Design review of a minibinder against a DUF2314 domain-containing protein

The target was a DUF2314 domain-containing protein from the Bacillus cereus group. Its site combined a patch of strands with the neighboring loops. All structures and binding effects described here were computed, and none was measured in a laboratory.

Target sequence: MYTLVDGLMQNKLHPETFEIPTKEELSSLRNGKIVKLGFEEEGKLTERMWVSIVEVGSDRSEFKGVLDNIPAQLDTVKYQDVIEFEAKNILAIFED

Starting binder sequence: MTEEDRRTAERLLIQLQAALRKAENNQDAVDIYNDFTFLFRRSGLSVDVGIEDHLTVKKDGAKQHFLDILINYFIQISGDEAYVRRMTAQ

Predicted starting complex, target first:
């Protein structure tokens, strides 16, 4: 089973090298926005991949999105899977 | 494929090759590859190239594996294997 990187925790541990979106940037998220999540499986490389938001929870603490990458070596998550995640998991916001 | 699409695809593949060569380790390489394939697909270029050529990669040797896949993409798009191998050589 995959797990999601806790970006907030990683930023606290490595503030100069692990950047995450600001609270203001996260407040702008809505359906159709694309965010980067880190996907982990034991014994494999972490894959940072893009997810298109399809649902924003009522208090903006929970999200659903569709995976918009084909994993290179993870096998518990696939292109177009629905991913449930929290704001703390968001590593970047895609800028067109 | 139009000539404009071909030139765009070649430009993106050249950028990916340069980034992969500079990657410091396999973790960086997989992140670079995933950013590229996301952008490639959003550019409206062949989706099947990105999906069908995606191979399961072990964490050891991922960088070189992605470089090898990239050569195949160049050959597919250009139709000229000799040119691609000269362009990607040391």
């Amino acid at each position: 089973m995959y797990t999601l990187v806790d970006g907030l925790m990683q930023n606290k541990l490595h503030p100069e090298t692990f950047e995450i979106p600001t609270k203001e940037e996260l407040s702008s998220l809505r359906n159709g926005k694309i965010v980067k999540l880190g996907f982990e499986e034991e014994g494999k490389l972490t894959e940072r991949m893009w997810v298109s938001i399809v649902e924003v929870g009522s208090d903006r603490s929970e999200f659903k999105g569709v995976l918009d990458n084909i994993p290179a070596q993870l096998d518990t998550v696939k292109y177009q899977d629905v991913i449930e995640f929290e704001a703390k998991n968001i590593l970047a916001i895609f800028e067109d | 494929m139009t000539e404009e699409d071909r030139r765009t695809a070649e430009r993106l593949l050249i950028q990916l090759q340069a980034a992969l060569r500079k990657a410091e380790n396999n973790q960086d390489a997989v992140d670079i590859y995933n950013d590229f394939t996301f952008l490639f697909r959003r550019s409206g270029l062949s989706v099947d190239v990105g999906i069908e050529d995606h191979l399961t990669v072990k964490k050891d040797g991922a960088k070189q594996h992605f470089l090898d896949i990239l050569i195949n993409y160049f050959i597919q798009i250009s139709g000229d294997e000799a040119y691609v191998r000269r362009m990607t050589a040391q």

The 90-residue binder met the site mainly through helix 2, which ran from target L45, past E47 and K36, to W50 and F94. Each candidate was made from the template, the best design up to that point, and compared with it.

The first candidate, H65F+I71Q, changed two helix 4 residues with no steady target contact. The prediction was that the pair may render the binder more potent, and it became the template. Neither new side chain held a contact, and binder N26 left target L45, so the contacts did not explain the gain.

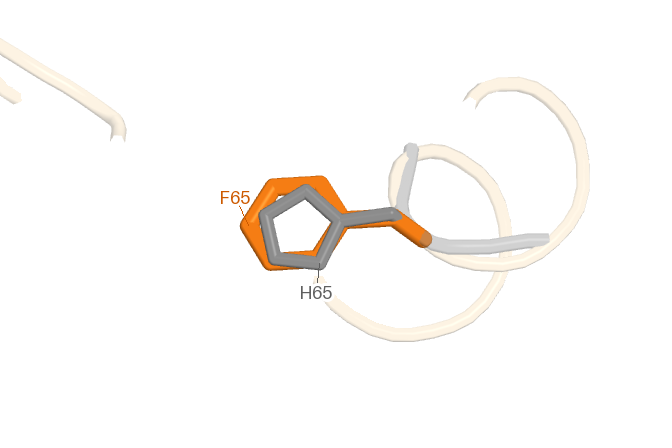
H65F, with no target residue close enough to draw; in close-ups the old side chain is gray, the new one orange and target residues blue. Each close-up shows one of several predicted models, with close polar atoms joined by dashes; the text follows the consensus of the predictions, so the two can differ.

D80N neutralized a loop aspartate that had no lasting contact with the target. The computed takeaway was that binding improved, and the mutation was carried forward. N80 made no contact either, but binder Y33 now hydrogen-bonded to the target's I70 backbone and rested on A72, while binder N34 packed against target N69. The benefit was presumably indirect.

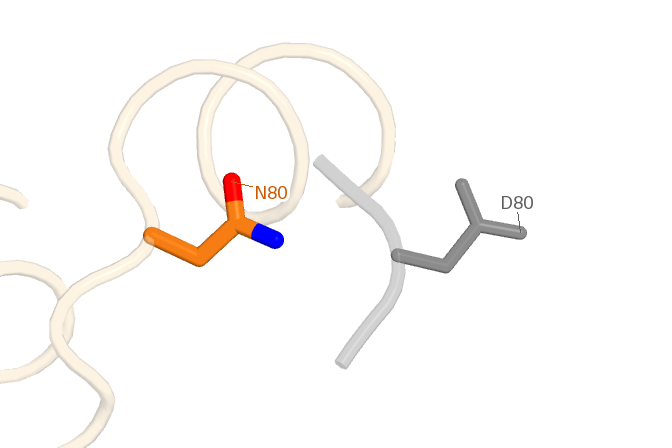
D80N, with the old binder laid onto the new pose and no target residue near enough to show.

I69Y enlarged a helix 4 residue that lay against target A72. With it installed, the binder was expected to prove far inferior. The tyrosine kept no steady contact, and binder Y33 lost its hydrogen bond. The ring may have been too bulky to fit where isoleucine had.

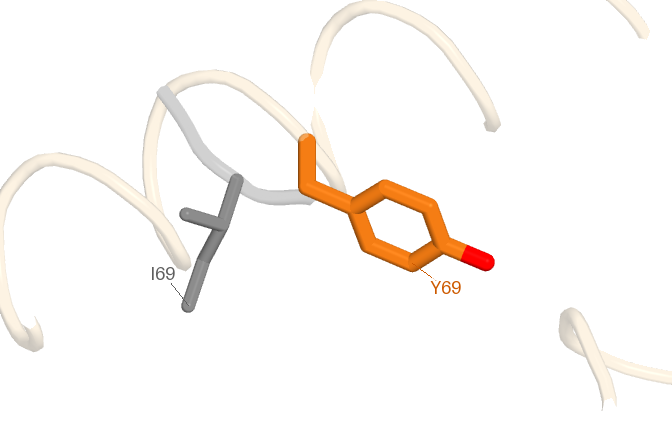
I69Y, with the old binder overlaid on the new pose and no target residue within drawing range.

V30K+D31Q altered helix 2, where V30 packed on target L45 and E47 and D31 formed a salt bridge with target R48. According to the prediction, the pair made the binder much worse at holding the target. K30 gained a salt bridge to target E47 and hydrogen bonds to Q73 and the L45 backbone, but neutral Q31 could not keep the bridge to R48. The new polar contacts apparently did not cover the losses, though neither mutation was tested alone.

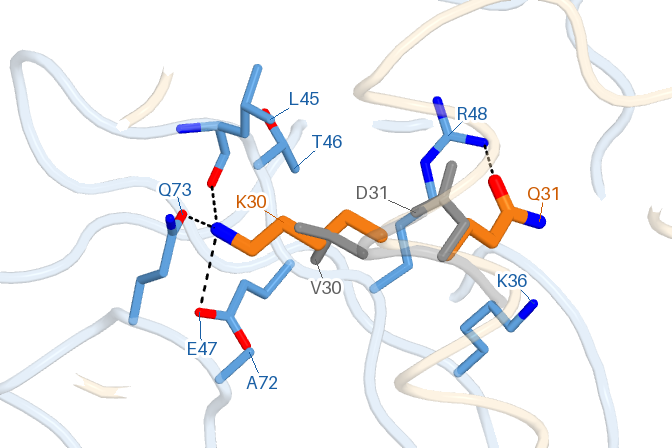
V30K+D31Q beside target L45, E47, R48 and Q73.

R41G+T56A removed a helix 2 arginine that paired with target D68 and lay on Y79, and trimmed a helix 3 threonine with no steady contact. Modelling suggested a far less potent binder. Neither replacement engaged the target. Losing the arginine and placing flexible glycine in a helix seemed the likelier cause, although T56A could not be excluded.

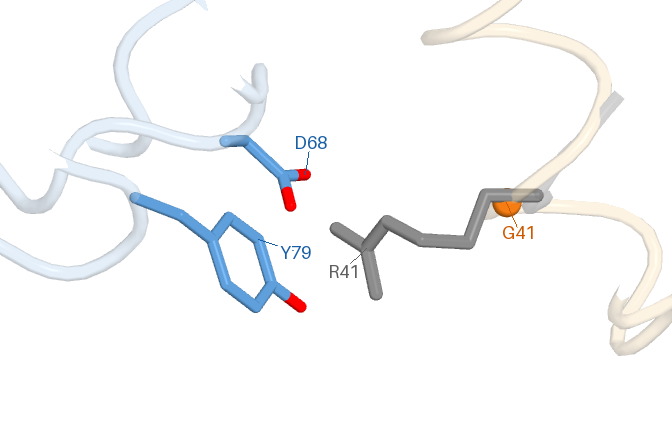
R41G with target D68 and Y79.

F38P+R41L replaced that arginine along with the helix 2 phenylalanine, which nestled among target I34, W50, D68 and F94. Predicted binding deteriorated sharply, and the pose shifted. P38 reached only target W50 and N69, while L41 touched N69, I70 and Y79 without a salt bridge. Proline probably distorted the helix as well as leaving the patch poorly covered.

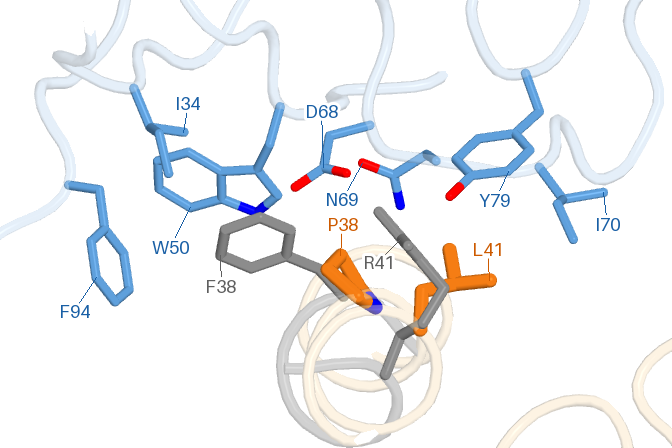
F38P+R41L among target I34, W50, D68, Y79 and F94.

N34D charged a helix 2 asparagine that hydrogen-bonded to target E47, packed on M49 and N69, and bonded to N69 through its own backbone. The modelled binder proved markedly inferior. D34 kept the backbone bond but set a negative charge beside target E47, probably turning a hydrogen bond into repulsion.

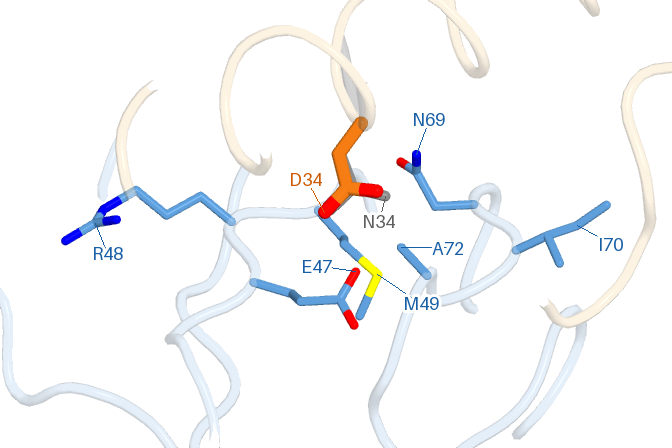
N34D near target E47, M49 and N69.

N34L+Q76D changed the same asparagine and a helix 4 glutamine that only grazed target I70. The prediction made this binder far worse at holding the target. L34 packed on target E47 and M49 but had no side-chain hydrogen to donate to E47, and D76 made no steady contact. The missing bond was a plausible cause, though this pair could not isolate it.

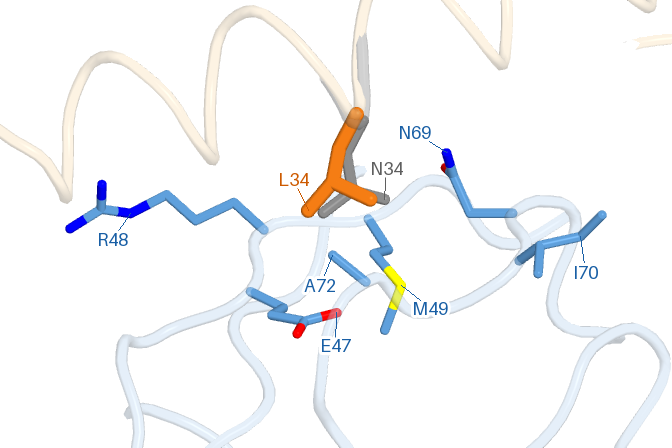
N34L facing target E47, M49 and N69.

F38L put a smaller hydrophobic side chain into the patch at target I34, W50, D68 and F94. It was predicted to leave the binder much less potent. Leucine retained the other partners but fell short of target I34, suggesting that the ring filled the space better. Binder F65, I69 and Y73 also lost their target contacts.

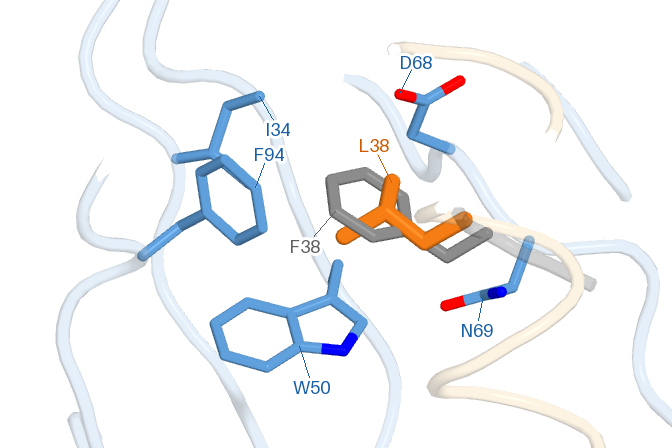
F38L against target I34, W50, D68 and F94.

D31E lengthened the acid paired with target R48. Computed binding held steady, and the template stayed unchanged. E31 still packed on R48 but formed its salt bridge with target K36, apparently a fair exchange of one positive partner for another.

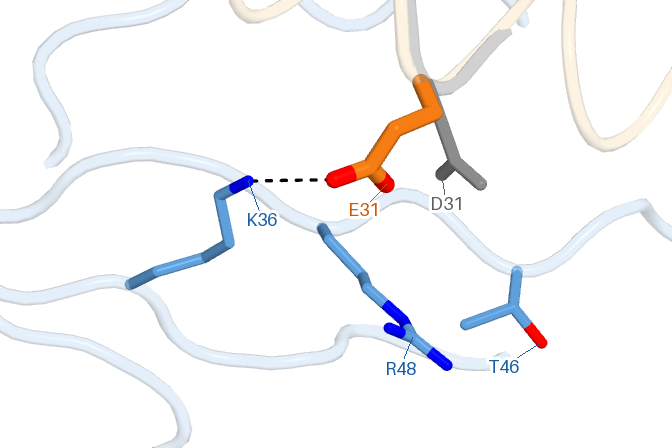
D31E with target K36 and R48.

F38Y+R41H added a hydroxyl to the ring on target W50 and shortened the residue spanning target D68 and Y79. With both installed, the binder was expected to be far inferior. Y38 preserved the ring's packing, and both new residues hydrogen-bonded to target D68, but the salt bridge and the Y79 contact disappeared. Either that loss or burial of the hydroxyl could have been responsible.

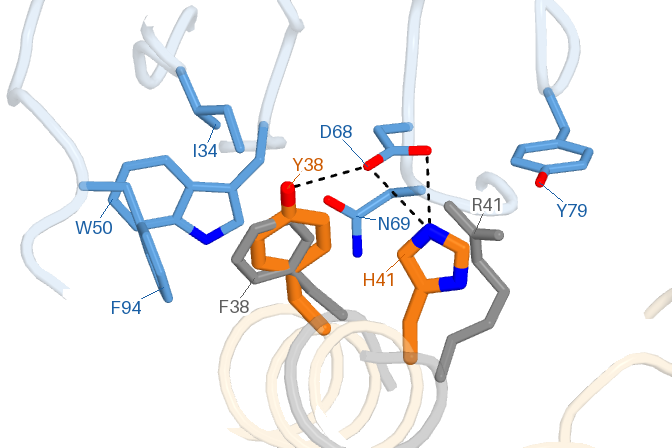
F38Y+R41H near target W50, D68, Y79 and F94.

D53M replaced a helix 3 aspartate that had no steady target contact. According to the prediction, it made the binder better at holding the target, and it joined the template. M53 also stayed clear of the interface, while binder Q76 settled against target I70. An effect on the binder's own packing or charge was possible, but the contacts gave little explanation.

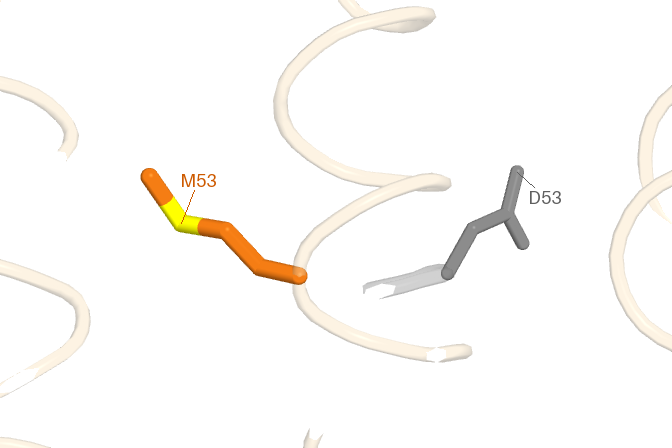
D53M, with the old binder superimposed on the new pose and no target residue close enough to appear.

D31E+F38L revisited the acid at target R48 and the ring in the W50 patch together. The model indicated a far less potent binder in a shifted pose. E31 bridged both target K36 and R48, but L38 again missed I34, and binder Q27 and V30 came off target L45. The earlier single mutations pointed to leucine as the likelier liability.

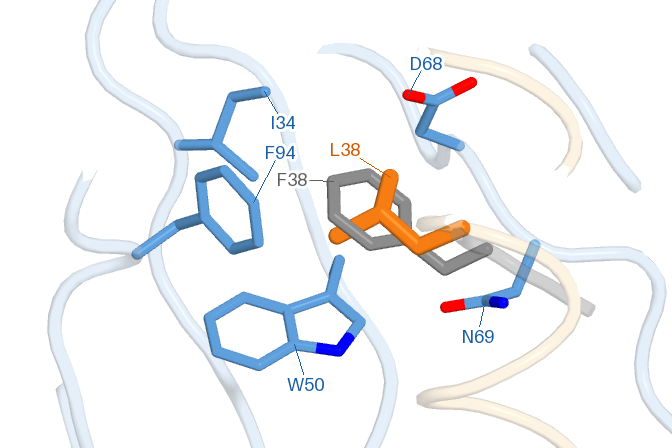
F38L with target I34, W50, D68 and F94.

D35Y replaced a helix 2 aspartate that formed a salt bridge with target K36 and a hydrogen bond with W50. The takeaway was a large deterioration in predicted binding. Tyrosine merely packed on W50, which suggested that a ring could not substitute for the carboxylate's polar interactions.

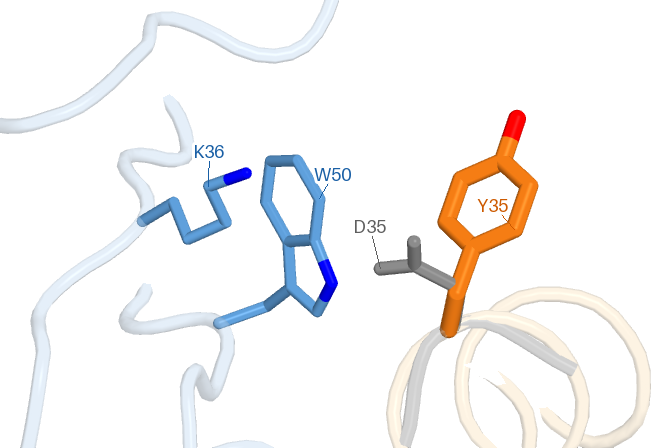
D35Y next to target K36 and W50.

F38L+F65W shrank the residue in the W50 patch and enlarged the helix 4 ring that by then rested on target L45. The binder was expected to prove equivalent, and the template was retained. L38 still missed target I34, and W65 stayed on L45. Tryptophan may have offset the leucine, but it was never tried alone and the contacts did not show how.

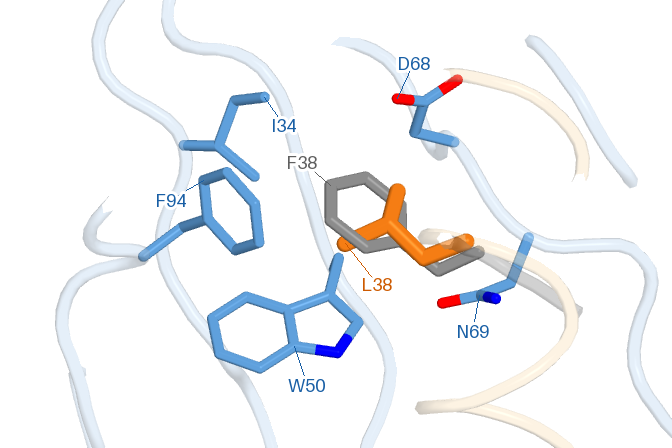
F38L beside target I34, W50, D68 and F94.

Y33R+I69K changed two residues lying on target A72, of which Y33 also hydrogen-bonded to the I70 backbone. The prediction left the binder no better or worse at holding the target, and neither mutation was kept. R33 reproduced both of tyrosine's contacts, while K69 only brushed target A72 and Q73. Arginine's long stem and hydrogen-bond donors probably let it do the same job.

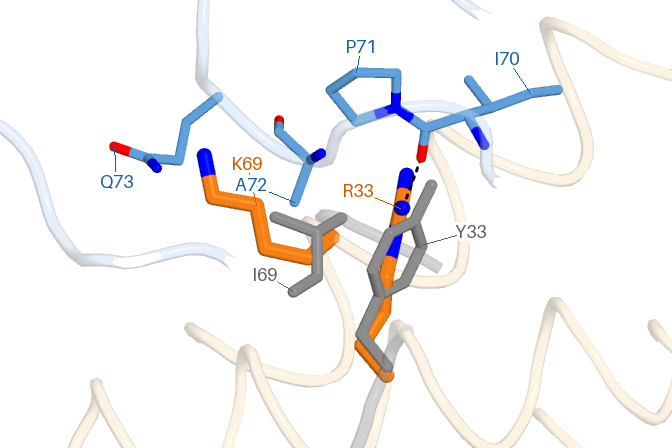
Y33R+I69K along target I70, P71, A72 and Q73.

N34L, this time alone, replaced the asparagine bonded to target E47. It was predicted to render the binder far less potent. Leucine packed on target E47 and M49 without the side-chain hydrogen bond, and binder Y33 lost its bond to the I70 backbone. Taken with N34D, this suggested that the position needed a hydrogen-bond donor.

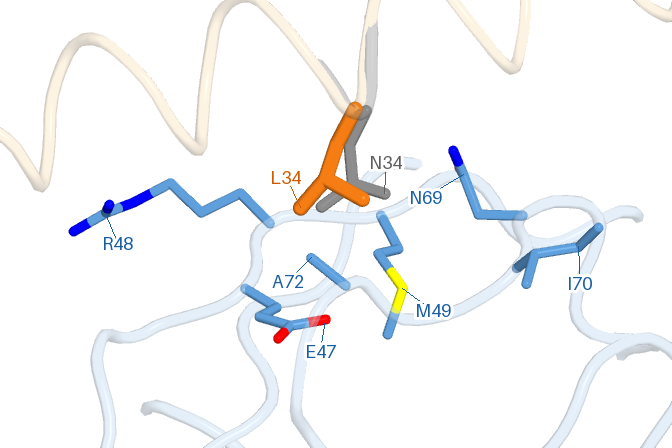
N34L alongside target E47, M49 and N69.

D31E again extended the acid bridging target R48, now in the template containing M53. Predicted binding held steady, and aspartate stayed. E31 reached both target K36 and R48, yet the added bridge brought no evident benefit, perhaps because binder D35 already paired with K36.

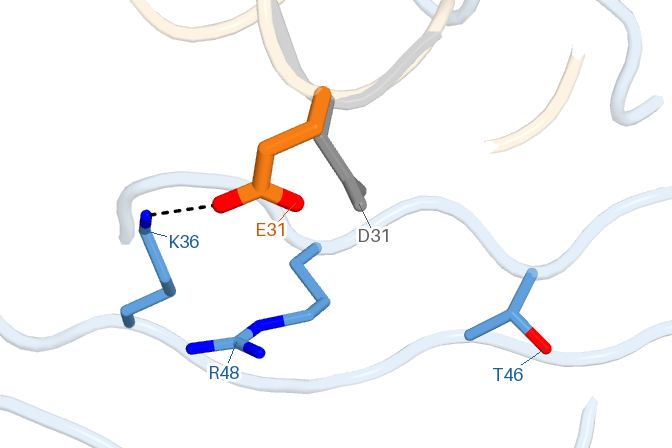
D31E shown with target K36, T46 and R48.

The best design overall carried D53M+H65F+I71Q+D80N. It was predicted to bind far better than the starting design, with a confidently modelled interface.

Final binder sequence: MTEEDRRTAERLLIQLQAALRKAENNQDAVDIYNDFTFLFRRSGLSVDVGIEMHLTVKKDGAKQFFLDILQNYFIQISGNEAYVRRMTAQ

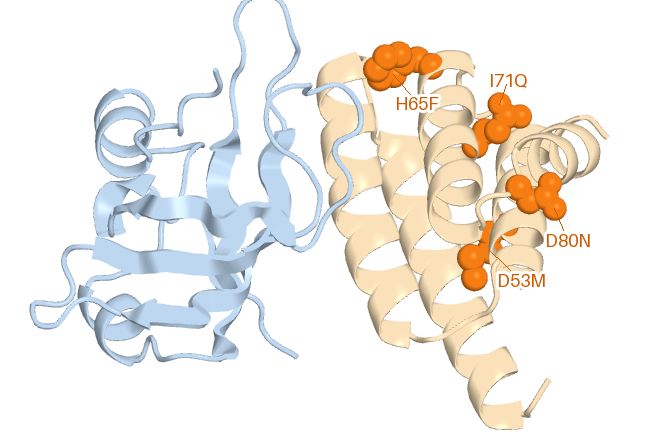
The final complex, with the target pale blue, the binder pale orange and the side chains that differ from the start as orange spheres.

The predictions favored keeping the target-facing side of helix 2 intact. They favored a neutral hydrogen-bond donor, N34, opposite target E47, an acid at 35 for target K36 and W50, and phenylalanine at 38 across target I34, W50 and F94. Position 31 accepted either acid near target R48. R41 was worth keeping beside target D68 and Y79, although it was only ever changed alongside other mutations. At the edges, binder Q27, V30 and F65 covered target L45, and tyrosine or arginine at 33 could bond to the target's I70 backbone.

The predictions argued against an acid or leucine at 34, tyrosine at 35 or 69, and the combinations that removed R41 or the charge at 31. Leucine at 38 was tolerated only alongside W65. Every predicted gain came from positions that had no steady target contact when mutated, so the results favored preserving the central chemistry and refining the binder around it.